Designing a minibinder against the LeuA allosteric domain

How can a small helical protein fit a surface that mixes oily side chains, polar backbone and charged groups? That is the problem posed by the strands, loops and helices at this site on a Rhodococcus 2-isopropylmalate synthase LeuA allosteric (dimerisation) domain-containing protein.

The target sequence is: MNTLSSTTFSSDCFAARYGAPLPRDLRDQAANMSWAAFLQRFGARTGPIRLGSWSAQPGPGGQTRFDATFGVGNAIHTTTATSHGPIDALTSMLYDAGFHIEILNFHQQRVSGRRRGTSESGIHAAEIATFVLCEFDGRRAWSMAMDGDGTSSSIRAIIGAANMLHG

The 71-residue starting binder is: MRYYLEILIYIKEQGNLDIALLTARLIIREIRRAIREGDPDLVEDLAEDLEEVLREIRRIRRRMERRARRR

Predicted complex (target, then binder):
């Protein structure tokens, strides 16, 4: 039985689930993937870098002070950075810890958190999906994370990419 | 075709300087690649995206400067 439905489902699994398309550059790689396969390939993963805590508070000169704790192997890194934003701060902290990455592409979008009727934790706010393409040593990795907060989804996506590249 | 439209929407909504500066850097990198590869149509599309991001950066910075004066 050759069904045309399998060839007519050219939309990505993210779009099927959330009603919003994947970033253009990722869409071809994810074509015809199941959601589970997509998460295995591109979902932010664990690895050598484990985020413990992350906080931000006003700093001097209109900048923000960022404090973070993360694990690397058996070591705990507690670090601070003053920066215009959390992405710049995180990249600098990872660099100082020896996890060099370059962000080559970044996409962030709001999606419905209720697409599949998931209501665990009682959160009705829309999810924020962050997609990041990072490079290290000539290798590239796309990483996706979702969170109710855009800063959190950015941090998780970037750490996921660093784990893919350094793990 | 416009390549950064979705993230521009978020920049305008959130007023997020961090994402705006990152986006500008990424667009500039892609413009340099497009020039190297001889793709003038892509250069034109990316330049339009960059113009909008730079306009939003200026708006965000002006807002931040006025708030700093009131403090």
């Amino acid at each position: 039985m050759n069904t045309l439905s399998s060839t007519t489902f050219s939309s990505d699994c993210f779009a099927a689930r959330y009603g919003a398309p994947l970033p253009r550059d990722l869409r071809d790689q994810a074509a015809n993937m199941s959601w589970a396969a997509f998460l295995q390939r591109f979902g932010a993963r664990t690895g050598p870098i484990r985020l413990g805590s992350w906080s931000a508070q006003p700093g001097p000169g209109g900048q923000t002070r960022f404090d973070a704790t993360f694990g690397v192997g058996n070591a705990i890194h507690t670090t601070t950075a003053t920066s215009h934003g959390p992405i710049d701060a995180l990249t600098s902290m990872l660099y100082d810890a020896g996890f060099h990455i370059e962000i080559l592409n970044f996409h962030q979008q709001r999606v419905s958190g209720r697409r599949r009727g998931t209501s665990e934790s009682g959160i009705h706010a829309a999810e924020i999906a962050t997609f990041v393409l990072c490079e290290f040593d000539g290798r590239r990795a796309w990483s996706m994370a979702m969170d109710g907060d855009g800063t959190s989804s950015s941090i998780r996506a970037i750490i996921g990419a660093a784990n893919m590249l350094h793990g | 075709m416009r390549y950064y439209l979705e993230i521009l929407i978020y920049i305008k909504e959130q007023g997020n300087l961090d994402i705006a500066l990152l986006t500008a850097r990424l667009i500039i990198r892609e413009i340099r690649r497009a020039i190297r590869e001889g793709d003038p149509d892509l250069v034109e599309d990316l330049a339009e995206d960059l113009e909008e991001v730079l306009r939003e950066i200026r708006r965000i910075r002006r807002r931040m400067e006025r708030r700093a004066r009131r403090r």

Every structure and outcome here is computed, not measured. Each candidate carries mutations in the binder and is compared with the working design, the best so far, which stays in place unless a candidate outranks it.

What do p.Asp18Tyr and p.Met64Thr do together? The candidate ranks far lower. Binder Asp18 ordinarily rests against target Gly85 and Ile87 and hydrogen-bonds to the Ile87 backbone, while binder Met64 only grazes target Gly62. The candidate cannot be placed reliably, so blaming the loss of aspartate is an inference.

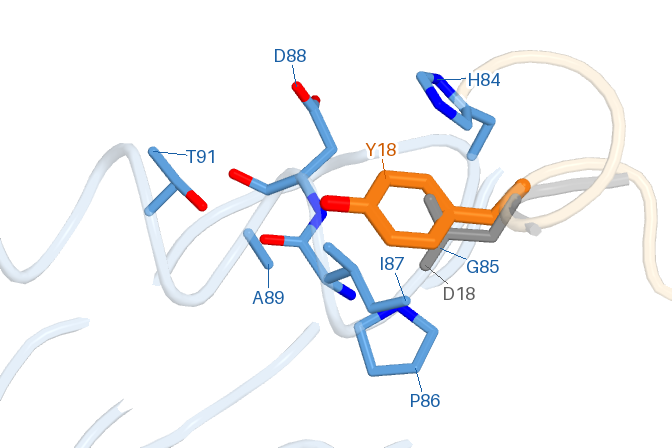
The p.Asp18Tyr mutation is overlaid on the earlier pose near target Gly85 and Ile87, with the old side chain gray, the new one orange and the target blue. The close-ups each come from a single predicted structure, whose polar contacts are dashed; the text follows the consensus of the predictions, so the two can differ.

How does p.Leu22Tyr fare? It is predicted to impair binding. Binder Leu22, in the second helix, nestles among target Ile87, Ile103 and Phe106. The new contacts are uncertain, but a larger ring with a polar hydroxyl plausibly fits this oily patch less well.

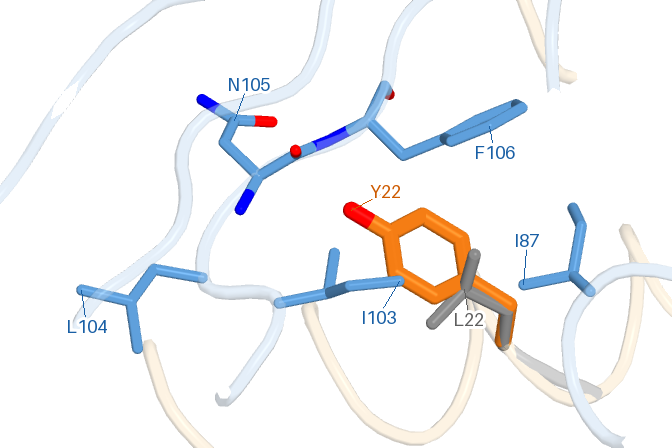
An overlay on the earlier pose shows p.Leu22Tyr beside target Ile87, Ile103 and Phe106.

What about p.Asp18His? It comes out far behind in the prediction, with no dependable placement. Binder Asp18 sits at the start of a target helix, where backbone NH groups typically need partners. A compact, negative carboxylate probably serves them better than a ring does.

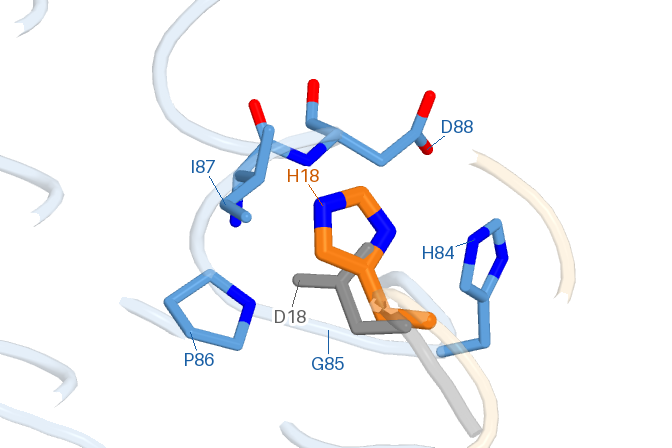
Target Gly85, Ile87 and Asp88 flank p.Asp18His, laid onto the earlier pose.

How does p.Asp18Ser combine with p.Leu22Phe? The result is expected to be a much weaker binder. Serine may fall short of the target Ile87 backbone, and phenylalanine may crowd the space beside target Ile103 and Phe106. The pose is uncertain, and the two effects cannot be separated.

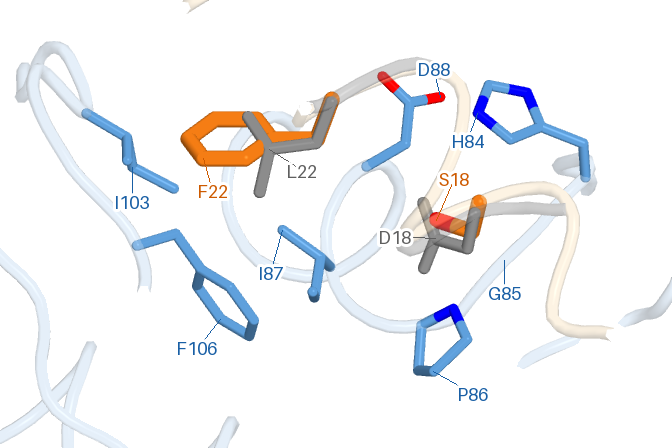
Both p.Asp18Ser and p.Leu22Phe are overlaid on the earlier pose near target Ile87, Ile103 and Phe106.

What follows from p.Ile7Leu with p.Asp18His? This candidate ranks far lower. Binder Ile7 normally lies against target Phe106 and Gln108, but the new contacts cannot be trusted. Histidine alone already carries a large penalty, so this says little about leucine.

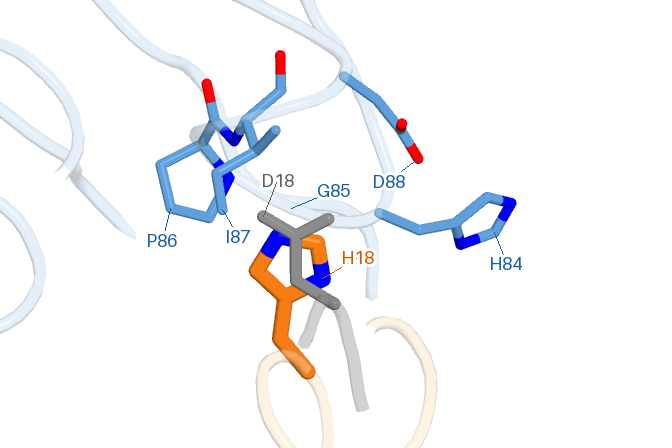
The p.Asp18His mutation appears beside target His84 through Asp88.

What is the effect of p.Leu22Ala? The candidate is predicted to bind much more weakly. No reliable arrangement emerges, although a lone methyl group presumably leaves empty much of the space leucine fills against target Ile87, Ile103 and Phe106.

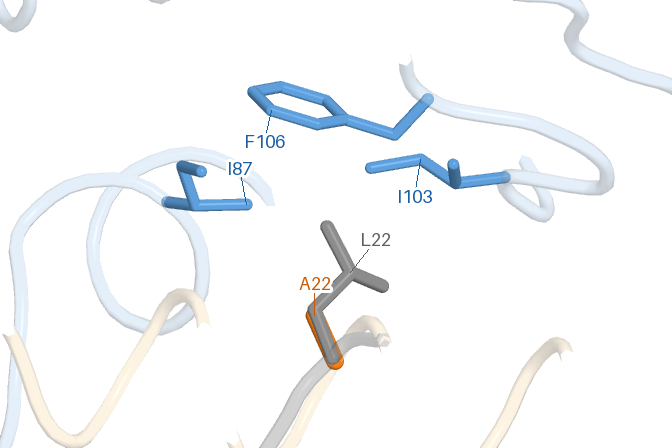
Laid onto the earlier pose, p.Leu22Ala faces target Ile87, Ile103 and Phe106.

Where do p.Leu17Met and p.Leu22Pro leave the binder? It comes out behind in the prediction. The mutations replace the leucine touching target His84 and the one in the oily patch. Proline could also distort the binder's helix, but with two changes and an unsettled pose, the cause remains open.

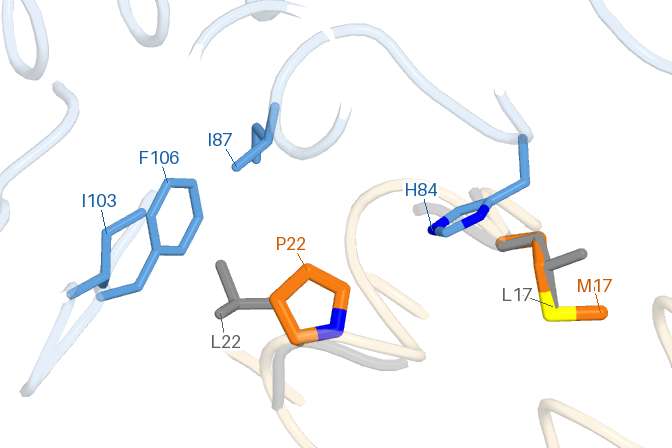
The earlier pose carries overlays of p.Leu17Met and p.Leu22Pro near target His84, Ile87 and Phe106.

What does p.Leu26Thr do? It is predicted to improve binding, and this candidate becomes the working design. Binder Leu26 lies across target Leu104, Asn105 and Phe106, whereas threonine touches Asn105 and hydrogen-bonds to the Phe106 backbone. A small hydroxyl-bearing side chain seems to suit this exposed strand. Elsewhere, binder Tyr4 gains contact with target His107, and binder Tyr10 trades target Gln109 for Gly150. Binder Tyr3 leaves target Arg24, and binder Arg29 loses its salt bridge to target Glu102.

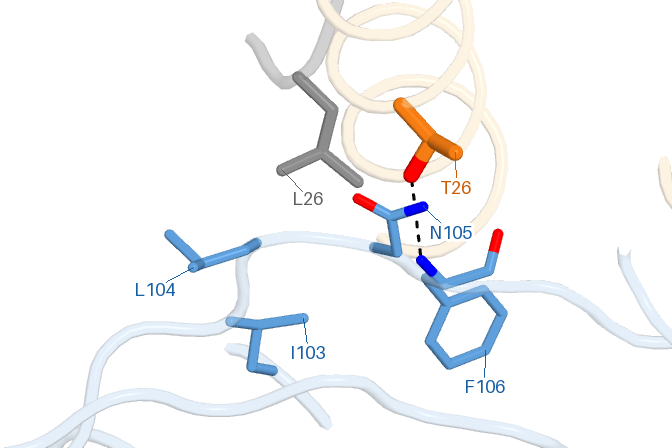
The p.Leu26Thr mutation lies alongside target Ile103 through Phe106.

How does p.Arg29Phe compare? It ranks lower. Binder Arg29 leans on target Leu104 and hydrogen-bonds to Asn105, while phenylalanine only brushes them. Binder Tyr10 also loses its bond to target Gly150. Arginine's reach and polar tip apparently outweigh any repulsion from nearby target Arg140.

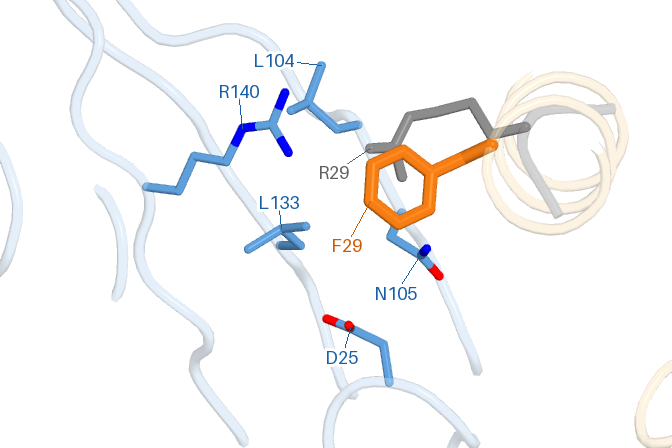
Target Leu104, Asn105 and Arg140 are drawn around p.Arg29Phe.

What happens with p.Glu6Asn and p.Leu22Val? The pair is predicted to weaken binding. At binder position 6, contact with target Gln109 dwindles to a light touch. Valine keeps target Phe106 but loses Ile87 and Ile103, suggesting that it is too short, though either mutation could contribute.

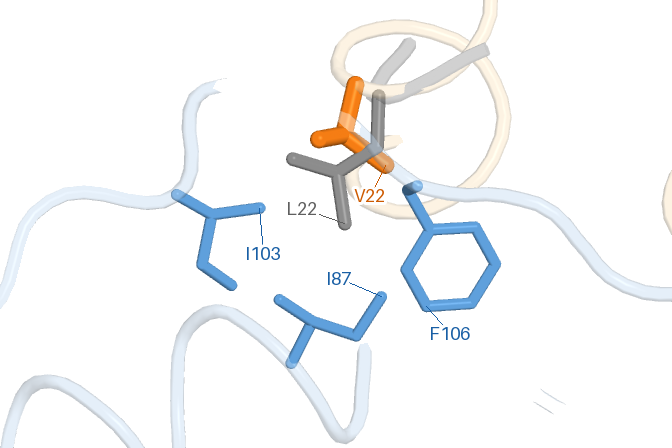
The p.Leu22Val mutation faces target Ile87, Ile103 and Phe106.

How does p.Leu22Tyr behave with binder Thr26 present? It falls far behind the working design in the prediction. Again the candidate has no trustworthy placement, consistent with target Ile87, Ile103 and Phe106 preferring leucine's shape in either background.

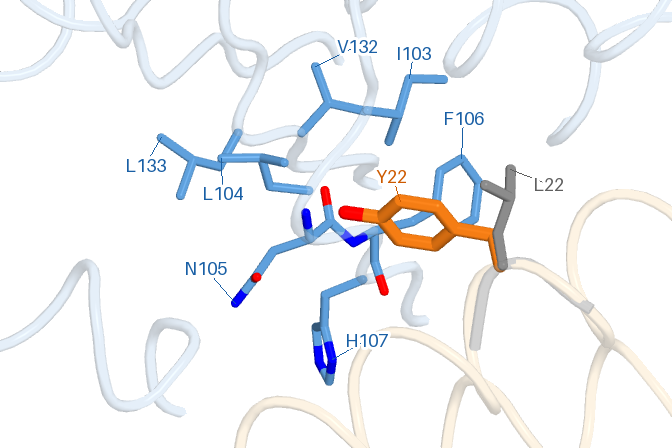
An overlay of p.Leu22Tyr on the earlier pose shows target Ile103 through His107.

What comes of p.Tyr10Leu with p.Asp18Val? A much weaker binder is expected. In the working design, binder Tyr10 meets target Gln108, Ile128 and Gly150, while binder Asp18 bonds to the backbone of target Gly85, Ile87 and Asp88. Valine's side chain cannot make those bonds, a plausible cause, but the pose is unresolved and neither mutation is isolated.

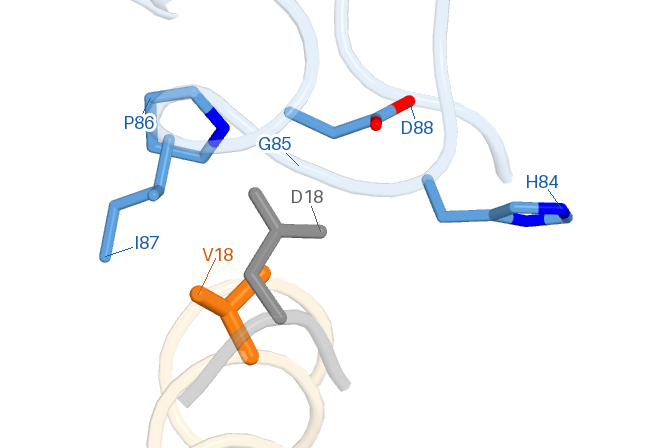
Target His84 through Asp88 border p.Asp18Val, laid onto the earlier pose.

Where does p.Ile7Gln rank? It ranks higher and joins p.Leu26Thr in the working design. Binder Ile7, in the first helix, rests against target Phe106, His107 and Gln108. Glutamine keeps the His107 contact and adds a hydrogen bond to the Phe106 backbone. Satisfying more of the strand's polar groups probably helps, even though the salt bridge from binder Glu30 to target Arg24 disappears.

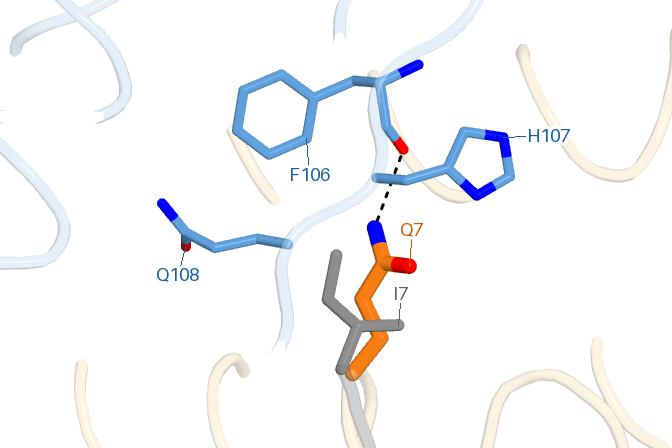
The p.Ile7Gln mutation sits beside target Phe106, His107 and Gln108.

How do p.Tyr10Ala and p.Arg29Leu fare? Together they are predicted to impair binding. Binder Tyr10 now touches target Gln108, Arg110 and Ile128 and hydrogen-bonds to Arg110, whereas alanine scarcely reaches Gln108. Leucine gives up arginine's bond to the target Leu104 backbone. Either loss may matter, and the return of the binder Glu30 salt bridge evidently does not compensate.

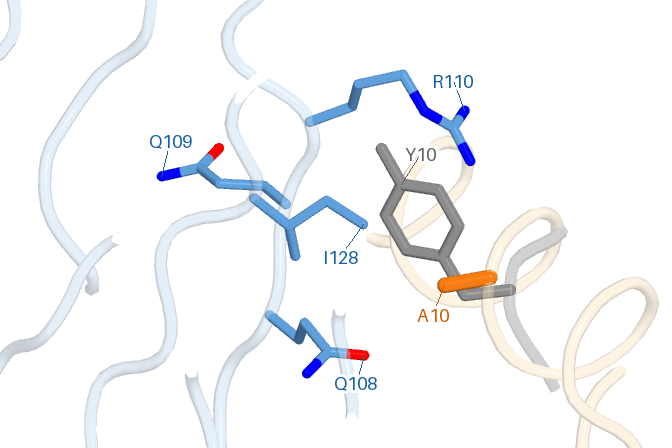
Target Gln108, Arg110 and Ile128 surround p.Tyr10Ala.

What does p.Asp18Tyr do by itself? The candidate is predicted to bind more weakly. Tyrosine still touches target Ile87 and Asp88 but lacks aspartate's hydrogen bonds to their backbone. This supports the inference that covering the helix end is no substitute for bonding to it.

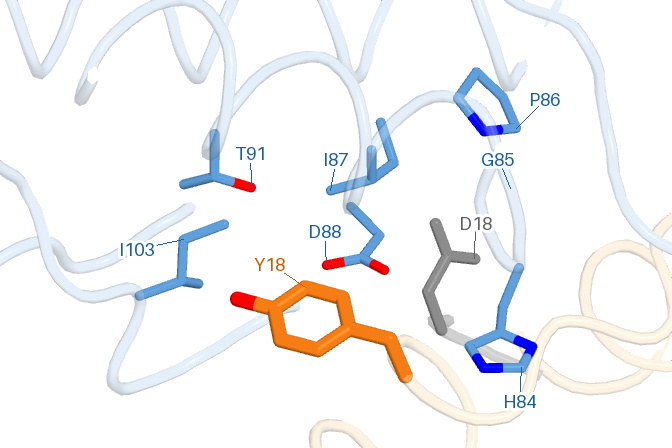
The p.Asp18Tyr mutation is shown with target Gly85, Ile87 and Asp88.

What results from p.Tyr10Leu with p.Leu42Asn? This candidate comes out far ahead in the prediction, and both mutations enter the working design. Binder Leu10 keeps target Gln108 and Ile128, adds Gln109 and gives up Arg110. In the binder's third helix, Asn42 only skims target Arg24, where leucine made fuller contact. Binder Tyr3 also settles against target Pro21, Leu22 and Pro23. The binder may seat itself better overall, but neither mutation can take sole credit. The result also points toward valine as the trouble in the earlier p.Tyr10Leu pairing.

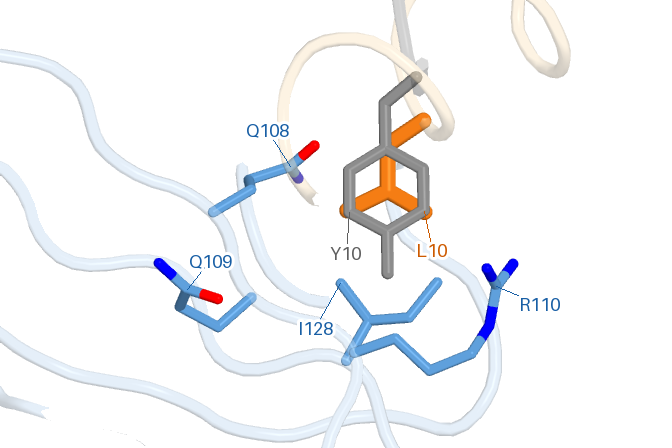
The p.Tyr10Leu mutation appears among target Gln108, Gln109, Arg110 and Ile128.

What does the charge reversal p.Arg33Glu change? The ranking stays about level, and the mutation is not kept. Binder Arg33 forms salt bridges with target Asp25 and Asp28 but sits near positive Arg24, while glutamate makes no lasting contact. The lost attraction and repulsion may roughly cancel.

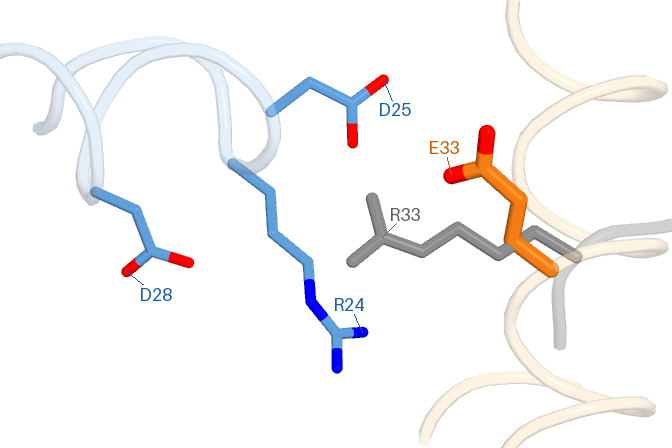
Target Arg24, Asp25 and Asp28 are drawn near p.Arg33Glu.

How do p.Gln14Thr and p.Ile19His compare with the working design? The pair ranks far lower. Threonine loses the hydrogen bond from binder Gln14 to target Gln108. Histidine bonds to Gln108 and keeps target Phe106, but drops isoleucine's contact with target Ile87. Binder Tyr3 also slips off target Leu22 and Pro23. A polar ring may suit the oily patch poorly despite new hydrogen bonds elsewhere, though the two effects remain entangled.

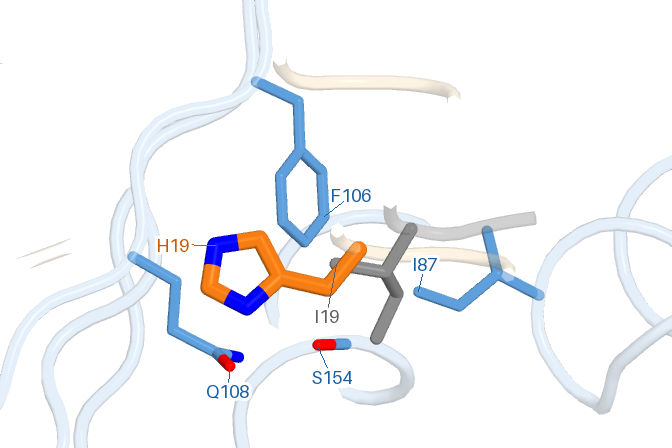
The p.Ile19His mutation lies near target Ile87, Phe106 and Gln108.

Which design ranks highest overall? It carries p.Ile7Gln, p.Tyr10Leu, p.Leu26Thr and p.Leu42Asn, has a confidently modelled interface, and is predicted to bind far more tightly than the start.

Its sequence is: MRYYLEQLILIKEQGNLDIALLTARTIIREIRRAIREGDPDNVEDLAEDLEEVLREIRRIRRRMERRARRR

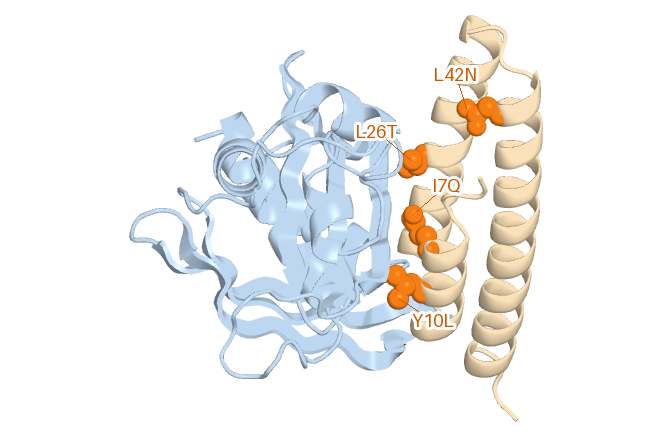
The whole final complex shows the target in pale blue and the binder in pale orange, with side chains that differ from the start as orange spheres.

What does this target want from a binder? The predictions favor aspartate at binder position 18, bonding to the backbone of target Ile87 and Asp88, and leucine at binder position 22, filling the patch formed by target Ile87, Ile103 and Phe106. Along the target strand from Leu104 to Gln108, they favor side chains that hydrogen-bond to backbone, here binder Gln7, Thr26 and Arg29. On the evidence of paired mutations only, they also favor binder Leu10 with Asn42, and keeping Gln14 with the oily Ile19. Binder position 33 tolerates a charge reversal.

The predictions argue against rings at binder position 18, tyrosine or alanine at 22, and phenylalanine at 29. Every other replacement tried at 18 or 22 also falls behind, though always alongside a second mutation. Overall, they favor closely fitted aliphatic side chains on the oily patch and polar partners for the exposed backbone around it.